An arginine projects from a helix of the target, a TPR_REGION domain-containing protein from Onchocercidae, and meets a heavy-chain glutamate of the starting antibody Fv. All structures and binding effects here come from computation, not experiment.

Target: MEWRNELDLYESGLQVCPNNAKIHYNIAKIMADNGDINRATVNYINALRLNPTYENAMNNLANIYLKYDRNIEAEQLLRKAIKIRPSFAAAWMNLGLAQLAQKRYKVNI

Starting antibody: VH: QVQLVQSGAEVKKPGASVKVSCKASGYTFTKSSLHWVRQAPGQGLEWMGETIEAVDLTTYNEKFKGKATMTRDTSTSTAYMELSSLRSEDTAVYYCTIQKNIAIGFEYWGQGTLVTVSS VL: DIVMTQTPLSLSVTPGQPASISCRSSQSLDDGGGSSYLEWYLQKPGQSPKLLIYKVTNRFSGVPDRFSGSGSGTDFTLKISRVEAEDVGVYYCFQRSVLPYTFGQGTKLEIK

Predicted structure:
């Protein structure tokens, strides 16, 4: 499968540049696109550990949290992403989804 | 000279709460992640969760979500873990441990805090 | 959750003899963005755990070269070429490639 070859390339890049946040971000995207959410999450977390202002990683990790009804955690990440880049349209949209999901929870209590 | 010094042993009744502290020194608190690991008497190790200080991101093992709350105070370089609604099966030694390099692992460990839950 | 299964659970070794501990994961650790994060820890009696091996094969600082790690996929091994009295304790494998991170159940090493 083509994504396994691409993954092998990024993992090879980690052997050379183990502290490259973008490589972790790219591995996480591939894992998420192929349904391996628990590995994708680890790699987005590692990207953020290496680059704490990586707003694309924040948005994508928040997307995972939204899928698993972790709406408070998603909102916290998205607010950080928007603070770094106020023009980040996807992060604003996802923030709205997180807030809407939380309102449904409060209405049901 | 990284050091992690944990609060002392606690004895609690079922239904109570406990807050374990982990004071860090000898490194930059904001450039690491801090993990919590538990060990029930005579049992193995179990990962509970981590906090990445620089991002203010906490990730829990789902098994402990709702049981454990991990917080910190950066002004005192102290991490906390609060356990709520204690039951006898929460009796364990609780360790804090630090990961400074994502490639390496848990390089530095606290001495452990025994929490005993008995009626 | 990935189950990490260690064998044997207990092992008694004459000083100077080799020891080998197996760790098997319920899923491959090789094909993910963190697939190389397989570690070994030693917990000596009454002490906190200490890191021995990281990323399958790398000895942590200060760990004697009689300790070696190997493996890939689902099968991993810790070897001690010549066991010494100070090696007594419980050995844990640990994966942090896939959330939640999980330890093996431990292998107790004793001197005969």
């Amino acid at each position: 499968m083509e994504w396994r070859n691409e993954l092998d390339l990024y993992e090879s890049g980690l052997q050379v540049c183990p502290n490259n946040a973008k490589i972790h971000y790219n591995i996480a995207k591939i894992m998420a696109d192929n349904g391996d959410i628990n590995r994708a999450t680890v790699n987005y977390i590692n990207a953020l550990r290496l680059n704490p202002t990586y707003e694309n990683a924040m948005n994508n990790l928040a997307n995972i949290y939204l899928k698993y009804d972790r709406n408070i955690e998603a909102e916290q990440l998205l607010r950080k992403a928007i603070k770094i880049r106020p023009s980040f349209a996807a992060a604003w949209m996802n923030l709205g989804l997180a807030q809407l999901a939380q309102k449904r929870y409060k209405v049901n209590i | 000279q990284v050091q992690l010094v944990q609060s002392g042993a606690e004895v609690k009744k079922p239904g109570a709460s406990v807050k374990v502290s982990c004071k860090a020194s000898g490194y930059t608190f904001t450039k690491s992640s801090l993990h919590w690991v538990r060990q029930a008497p005579g049992q193995g190790l179990e990962w509970m969760g981590e906090t990445i200080e620089a991002v203010d991101l906490t990730t829990y093992n789902e098994k402990f979500k709702g049981k454990a709350t991990m917080t910190r105070d950066t002004s005192t370089s102290t991490a906390y873990m609060e356990l709520s609604s204690l039951r006898s099966e929460d009796t364990a030694v609780y360790y804090c441990t630090i990961q400074k390099n994502i490639a390496i692992g848990f390089e530095y460990w606290g001495q452990g805090t025994l929490v005993t839950v008995s009626s | 959750d990935i189950v990490m299964t260690q064998t044997p659970l207990s092992l008694s070794v004459t000083p100077g003899q080799p020891a080998s501990i197996s760790c098997r994961s319920s899923q491959s650790l090789d094909d993910g963005g963190g697939s190389s994060y397989l570690e070994w820890y030693l917990q000596k009696p009454g002490q906190s755990p200490k890191l021995l091996i990281y990323k399958v094969t790398n000895r942590f600082s200060g760990v004697p070269d009689r300790f070696s790690g190997s493996g890939s996929g689902t099968d991993f091994t810790l070897k001690i070429s010549r066991v010494e009295a100070e090696d007594v304790g419980v050995y844990y494998c640990f994966q942090r490639s896939v959330l939640p991170y999980t330890f093996g159940q431990g292998t107790k090493l004793e001197i005969k």

H: and L: mark heavy- and light-chain residues, numbered sequentially along each chain; target residues have no prefix. The arginine is R49, held by H:E50 and H:S33. Each variant is made from the best design so far, called the template.

Do L to I at position H:57, D to K at L:30 and Y to I at L:101 disrupt association? Yes, predicted binding is far worse. H:L57 originally rests against Y65 and L77, but the variant cannot be placed reliably, so the cause is unclear.

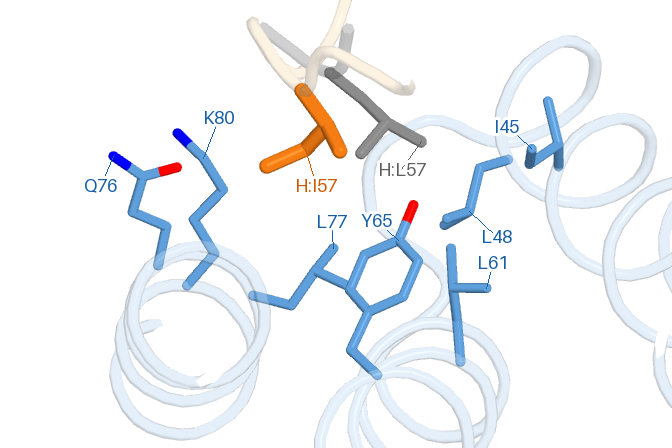
L to I at H:57, old side chain gray and new orange, with target residues including Y65 and L77 in blue. Throughout, dashed lines are the polar contacts of just the one model drawn; only those that persist from model to model count as bonds in the text.

What is expected from I to V at H:102 with L to W at L:29? Binding likely improves, and this becomes the template. The smaller valine keeps N46 and L50 but leaves R49, which gains a hydrogen bond from H:Q99. Tryptophan, like leucine, only grazes R39. Neither swap can be credited separately.

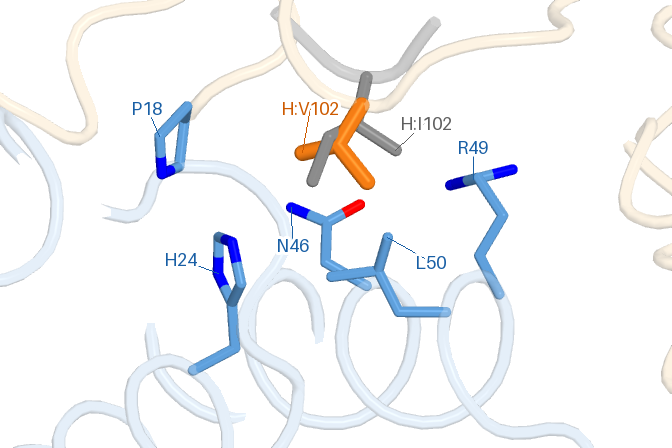
I to V at H:102, with N46, R49 and L50.

Is I to L at H:52 better, worse or the same for binding? Better, by prediction, and the swap is kept. Leucine retains R49 and adds L48, perhaps because branching farther from the backbone suits this surface. Elsewhere, L:L99 gains packing and a backbone hydrogen bond with N38.

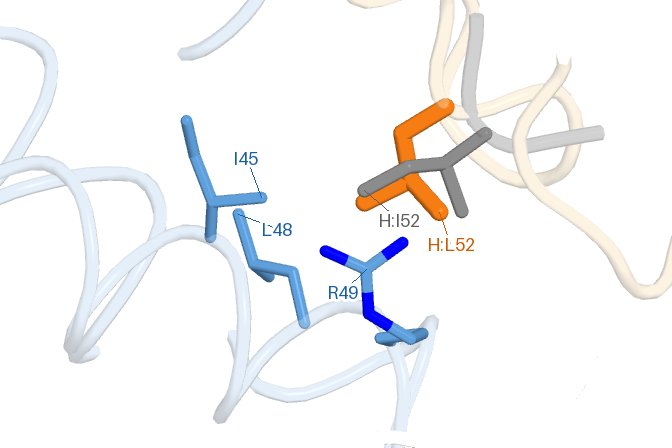
I to L at H:52, with I45, L48 and R49.

Does A to L at H:54 weaken or strengthen binding? It weakens modelled binding. Both residues lie against P52, but L:L99 loses N38 and L:S35 loses its hydrogen bond to R39. The extra bulk may shift the antibody.

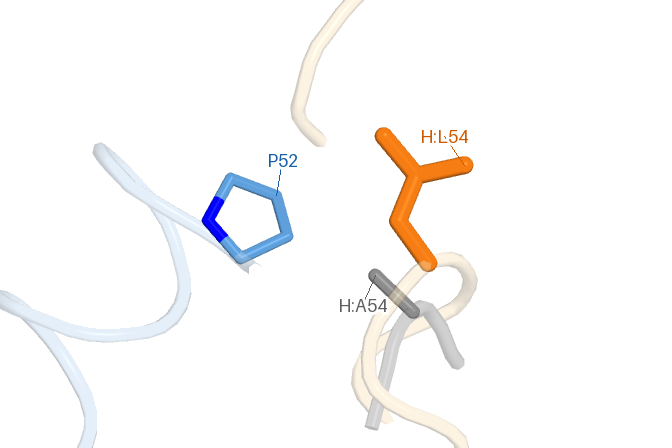
A to L at H:54, beside P52.

Do G to K at L:34, Y to R at L:37 and L to H at L:99 disrupt association? Yes, severely in the prediction. Lysine and arginine add hydrogen bonds where contact was slight. Histidine, however, keeps only V42 of the N38, T41 and V42 patch that leucine covers, a loss that may outweigh those gains.

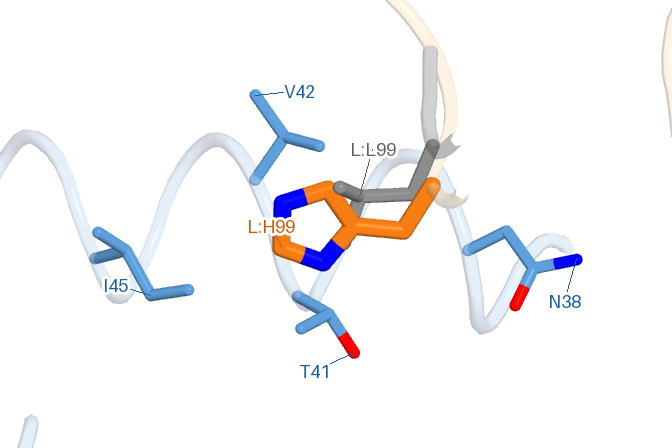
L to H at L:99, with N38, T41 and V42.

What outcome is expected from V to I at H:55 with G to N at L:33? Binding is likely impaired. Isoleucine extends from P52 to L48 and K80, and asparagine hydrogen-bonds to D8, while L:S35 loses a backbone hydrogen bond with E11. Replacing a flexible glycine may strain that loop.

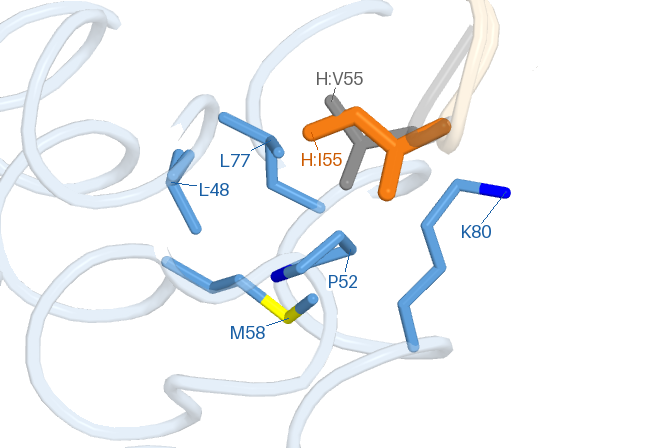
V to I at H:55, with L48, P52 and K80.

Is K to Y at L:55 better, worse or the same as the template? Predicted binding is worse. Lysine scarcely reaches P18, whereas tyrosine settles against Q15. Meanwhile L:S35 loses hydrogen bonds to E11 and R39, plausibly a poor trade.

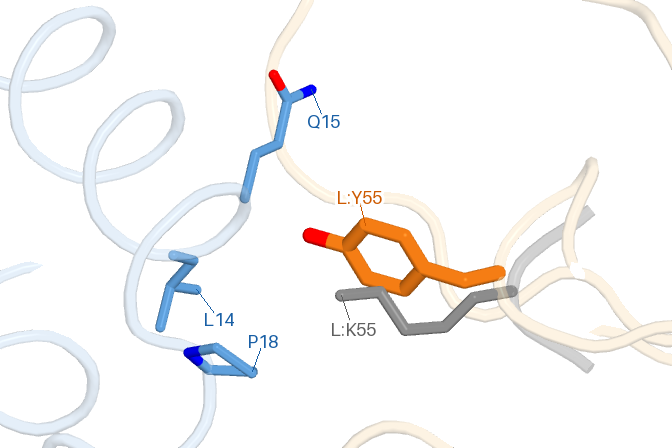
K to Y at L:55, with L14, Q15 and P18.

Does L to Q at L:99 weaken or strengthen binding? It greatly weakens computed binding. Glutamine holds V42 but gives up T41 and N38, including the backbone hydrogen bond. Together with the histidine variant, this suggests that the patch prefers leucine's nonpolar shape.

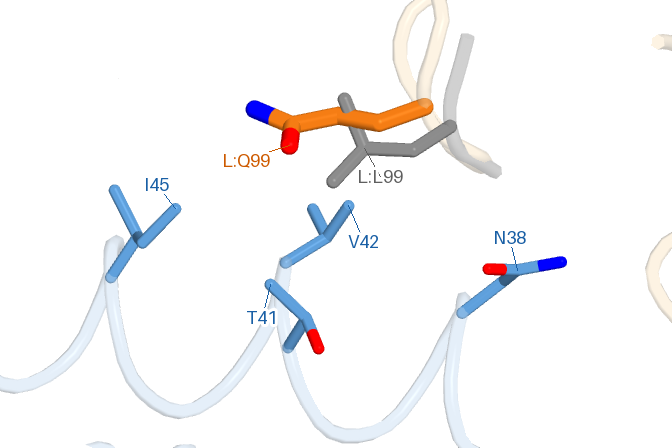
L to Q at L:99, with N38, T41 and V42.

Do A to L at H:54 and G to L at L:34 disrupt association? Yes, modelled binding falls. H:54 still meets only P52, and the light-chain leucine presses on Q15, which glycine merely brushes. L:S35 again loses hydrogen bonds to E11 and R39, and the added packing apparently fails to compensate.

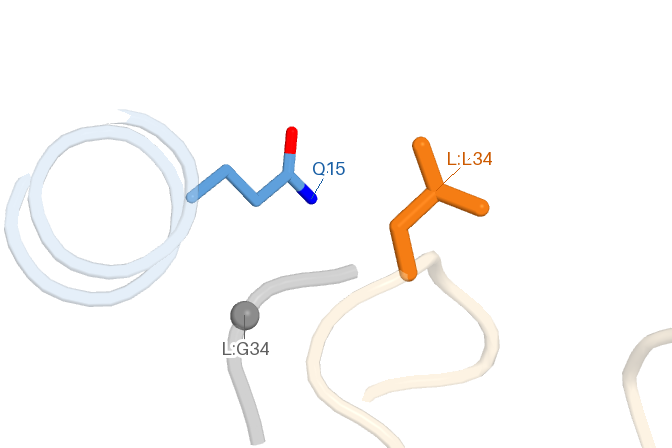
G to L at L:34 beside Q15, with the old binder laid onto the new pose.

What is expected from V to I at H:102, G to S at L:33 and Y to I at L:37? Binding is likely much impaired. In this comparison, valine and isoleucine both reach N46, R49 and L50, and the light-chain positions make little contact before or after. The loss of H:E50's salt bridge to R49 may matter more.

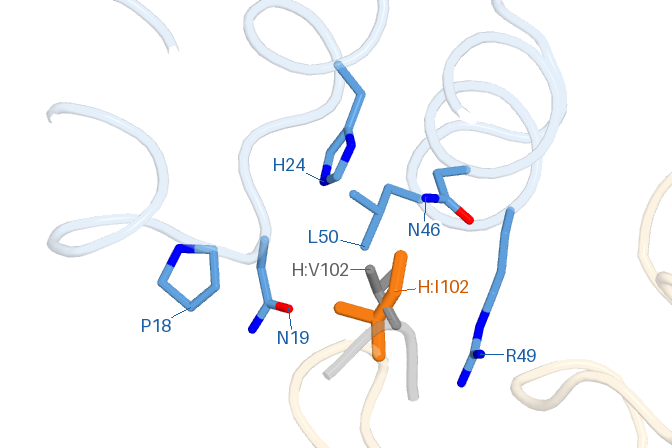
V to I at H:102, with N46, R49 and L50.

Is the variant with V to L at H:55, T to M at H:58 and T to S at H:59 better, worse or the same? Worse, as modelled. Leucine trades P52 for L48, M58 and K80, and H:58 gains a backbone hydrogen bond with R70. Serine lacks threonine's methyl group and largely releases I45, which is one possible cost.

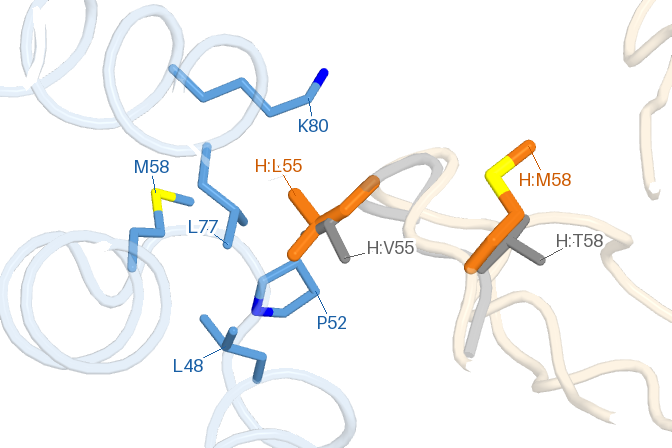
V to L at H:55 and T to M at H:58, with target residues L48, P52, M58 and K80.

Do V to I at H:55 and A to D at H:103 weaken or strengthen binding? Neither; the prediction is about steady, and the template stays. Isoleucine adds L48 and K80, including a backbone hydrogen bond with K80. Aspartate only skims P18, where alanine has no stable contact.

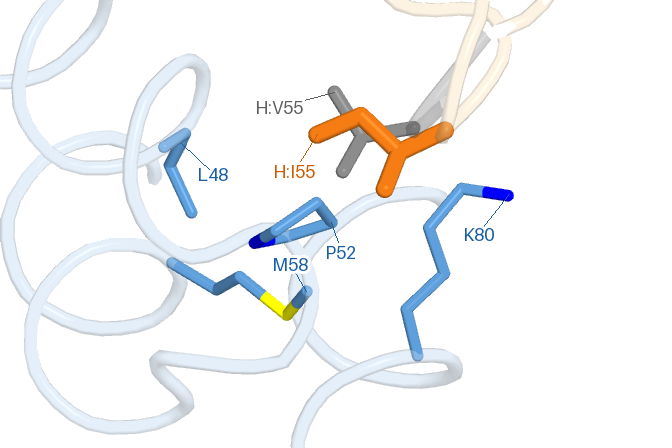
V to I at H:55, with L48, P52, M58 and K80.

Does V to I at H:55 alone disrupt association? No, predicted association is essentially unaffected, and the swap is not kept. The same L48 and K80 contacts appear without a clear benefit. This points to asparagine at L:33 as the likely liability in the earlier pairing.

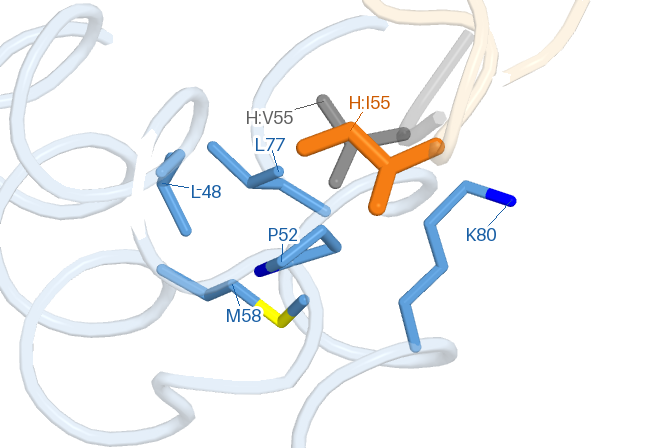
V to I at H:55, with L48, P52, L77 and K80.

What outcome is expected from K to P at H:100? Binding is likely comparable, so the template stays. Lysine has no steady contact, and proline only grazes R49. The H:E50 salt bridge disappears, but new backbone hydrogen bonds linking H:K31 and H:Q99 to R49 may compensate.

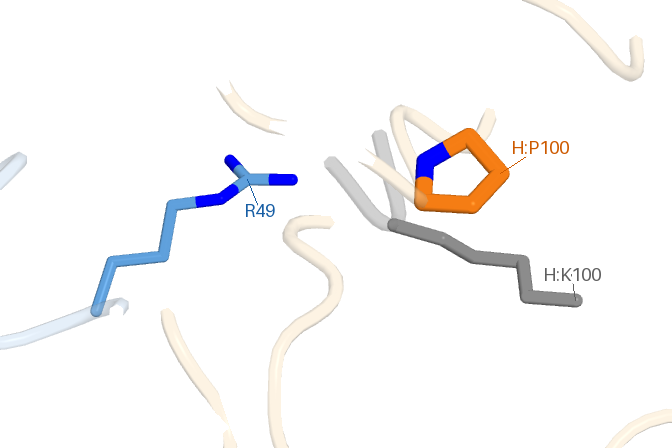
K to P at H:100, beside R49.

Is E to Q at H:50 with D to Q at L:30 better, worse or the same? Far worse, by prediction. The neutral amides lose the salt bridges from H:50 to R49 and from L:30 to R39. Removing L:D30's repulsion with D8 and E11 seems insufficient to offset this, though the swaps are not tested separately.

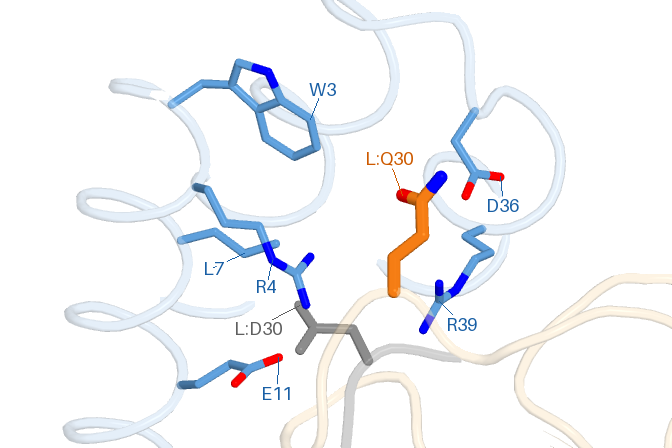
D to Q at L:30, with R4, E11 and R39.

Does Y to R at L:101 weaken or strengthen binding? It sharply weakens predicted binding. Tyrosine rests on V42, while arginine hardly engages V42 or I45, and the H:E50 salt bridge is lost. A positive charge probably suits this nonpolar patch poorly.

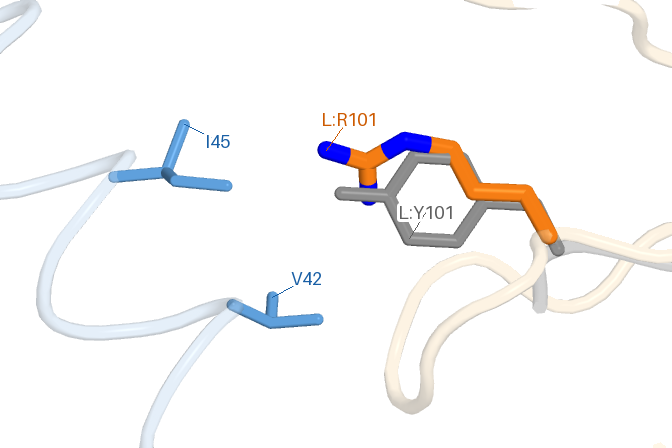
Y to R at L:101, with V42 and I45.

Do V to I at H:55, N to E at H:101 and D to N at L:31 disrupt association? No, modelled association improves, and all three enter the template. Isoleucine again adds L48 and K80, but is neutral alone, so the other swaps probably contribute. H:101 only brushes R49 before and after, and L:N31 now skims L7 and R39. These contacts explain little, although longer-range charge effects may help.

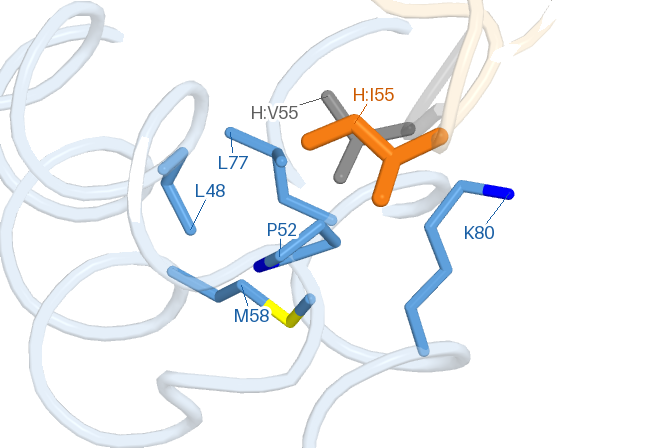
V to I at H:55, with L48, P52 and K80.

What is expected from E to D at H:50, N to T at L:31 and S to G at L:97? Binding is likely impaired. Threonine gains a hydrogen bond to E11, and L:97 remains marginal. Aspartate keeps the charge but loses the R49 salt bridge, perhaps through shorter reach. Lost contacts with N38 may also count.

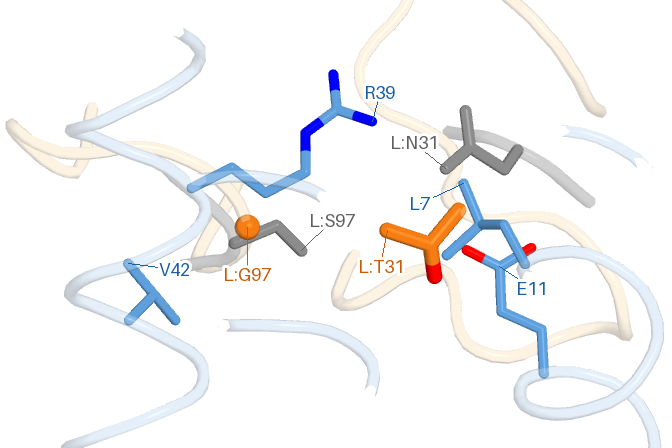
N to T at L:31 and S to G at L:97, with L7, E11, R39 and V42.

The best design carries H:L52, H:I55, H:E101, H:V102, L:W29 and L:N31. It is predicted to bind far better than the start, with a confidently modelled interface.

Final antibody: VH: QVQLVQSGAEVKKPGASVKVSCKASGYTFTKSSLHWVRQAPGQGLEWMGETLEAIDLTTYNEKFKGKATMTRDTSTSTAYMELSSLRSEDTAVYYCTIQKEVAIGFEYWGQGTLVTVSS VL: DIVMTQTPLSLSVTPGQPASISCRSSQSWDNGGGSSYLEWYLQKPGQSPKLLIYKVTNRFSGVPDRFSGSGSGTDFTLKISRVEAEDVGVYYCFQRSVLPYTFGQGTKLEIK

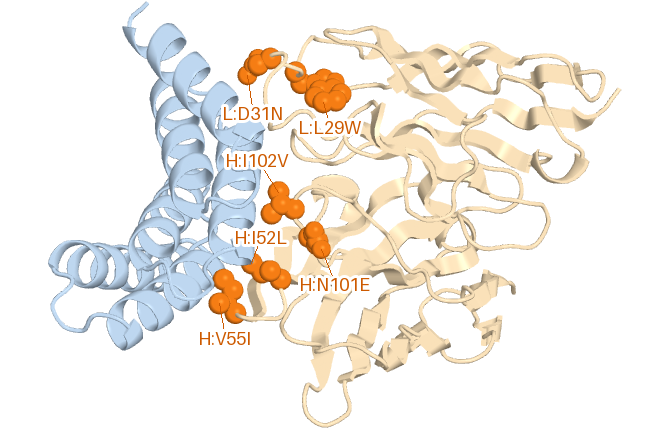
The final complex, target pale blue and binder pale orange, with side chains changed from the start as orange spheres.

The predictions favor a binder that holds R49 with glutamate at H:50, supported by serine at H:33. They favor leucine at L:99 across N38, T41 and V42, and tyrosine at L:101 against V42. Around these, modest side chains supply the packing: leucine at H:52 and H:57, alanine at H:54, valine or isoleucine at H:55, threonine at H:59 and valine at H:102.

They disfavor polar or charged replacements at L:99 and L:101, and extra bulk at H:54. Variants that shorten or neutralize H:E50, or replace the glycines at L:33 and L:34, also fare worse, though always with other swaps present. An added contact is worth judging alongside whatever the rest of the interface gives up.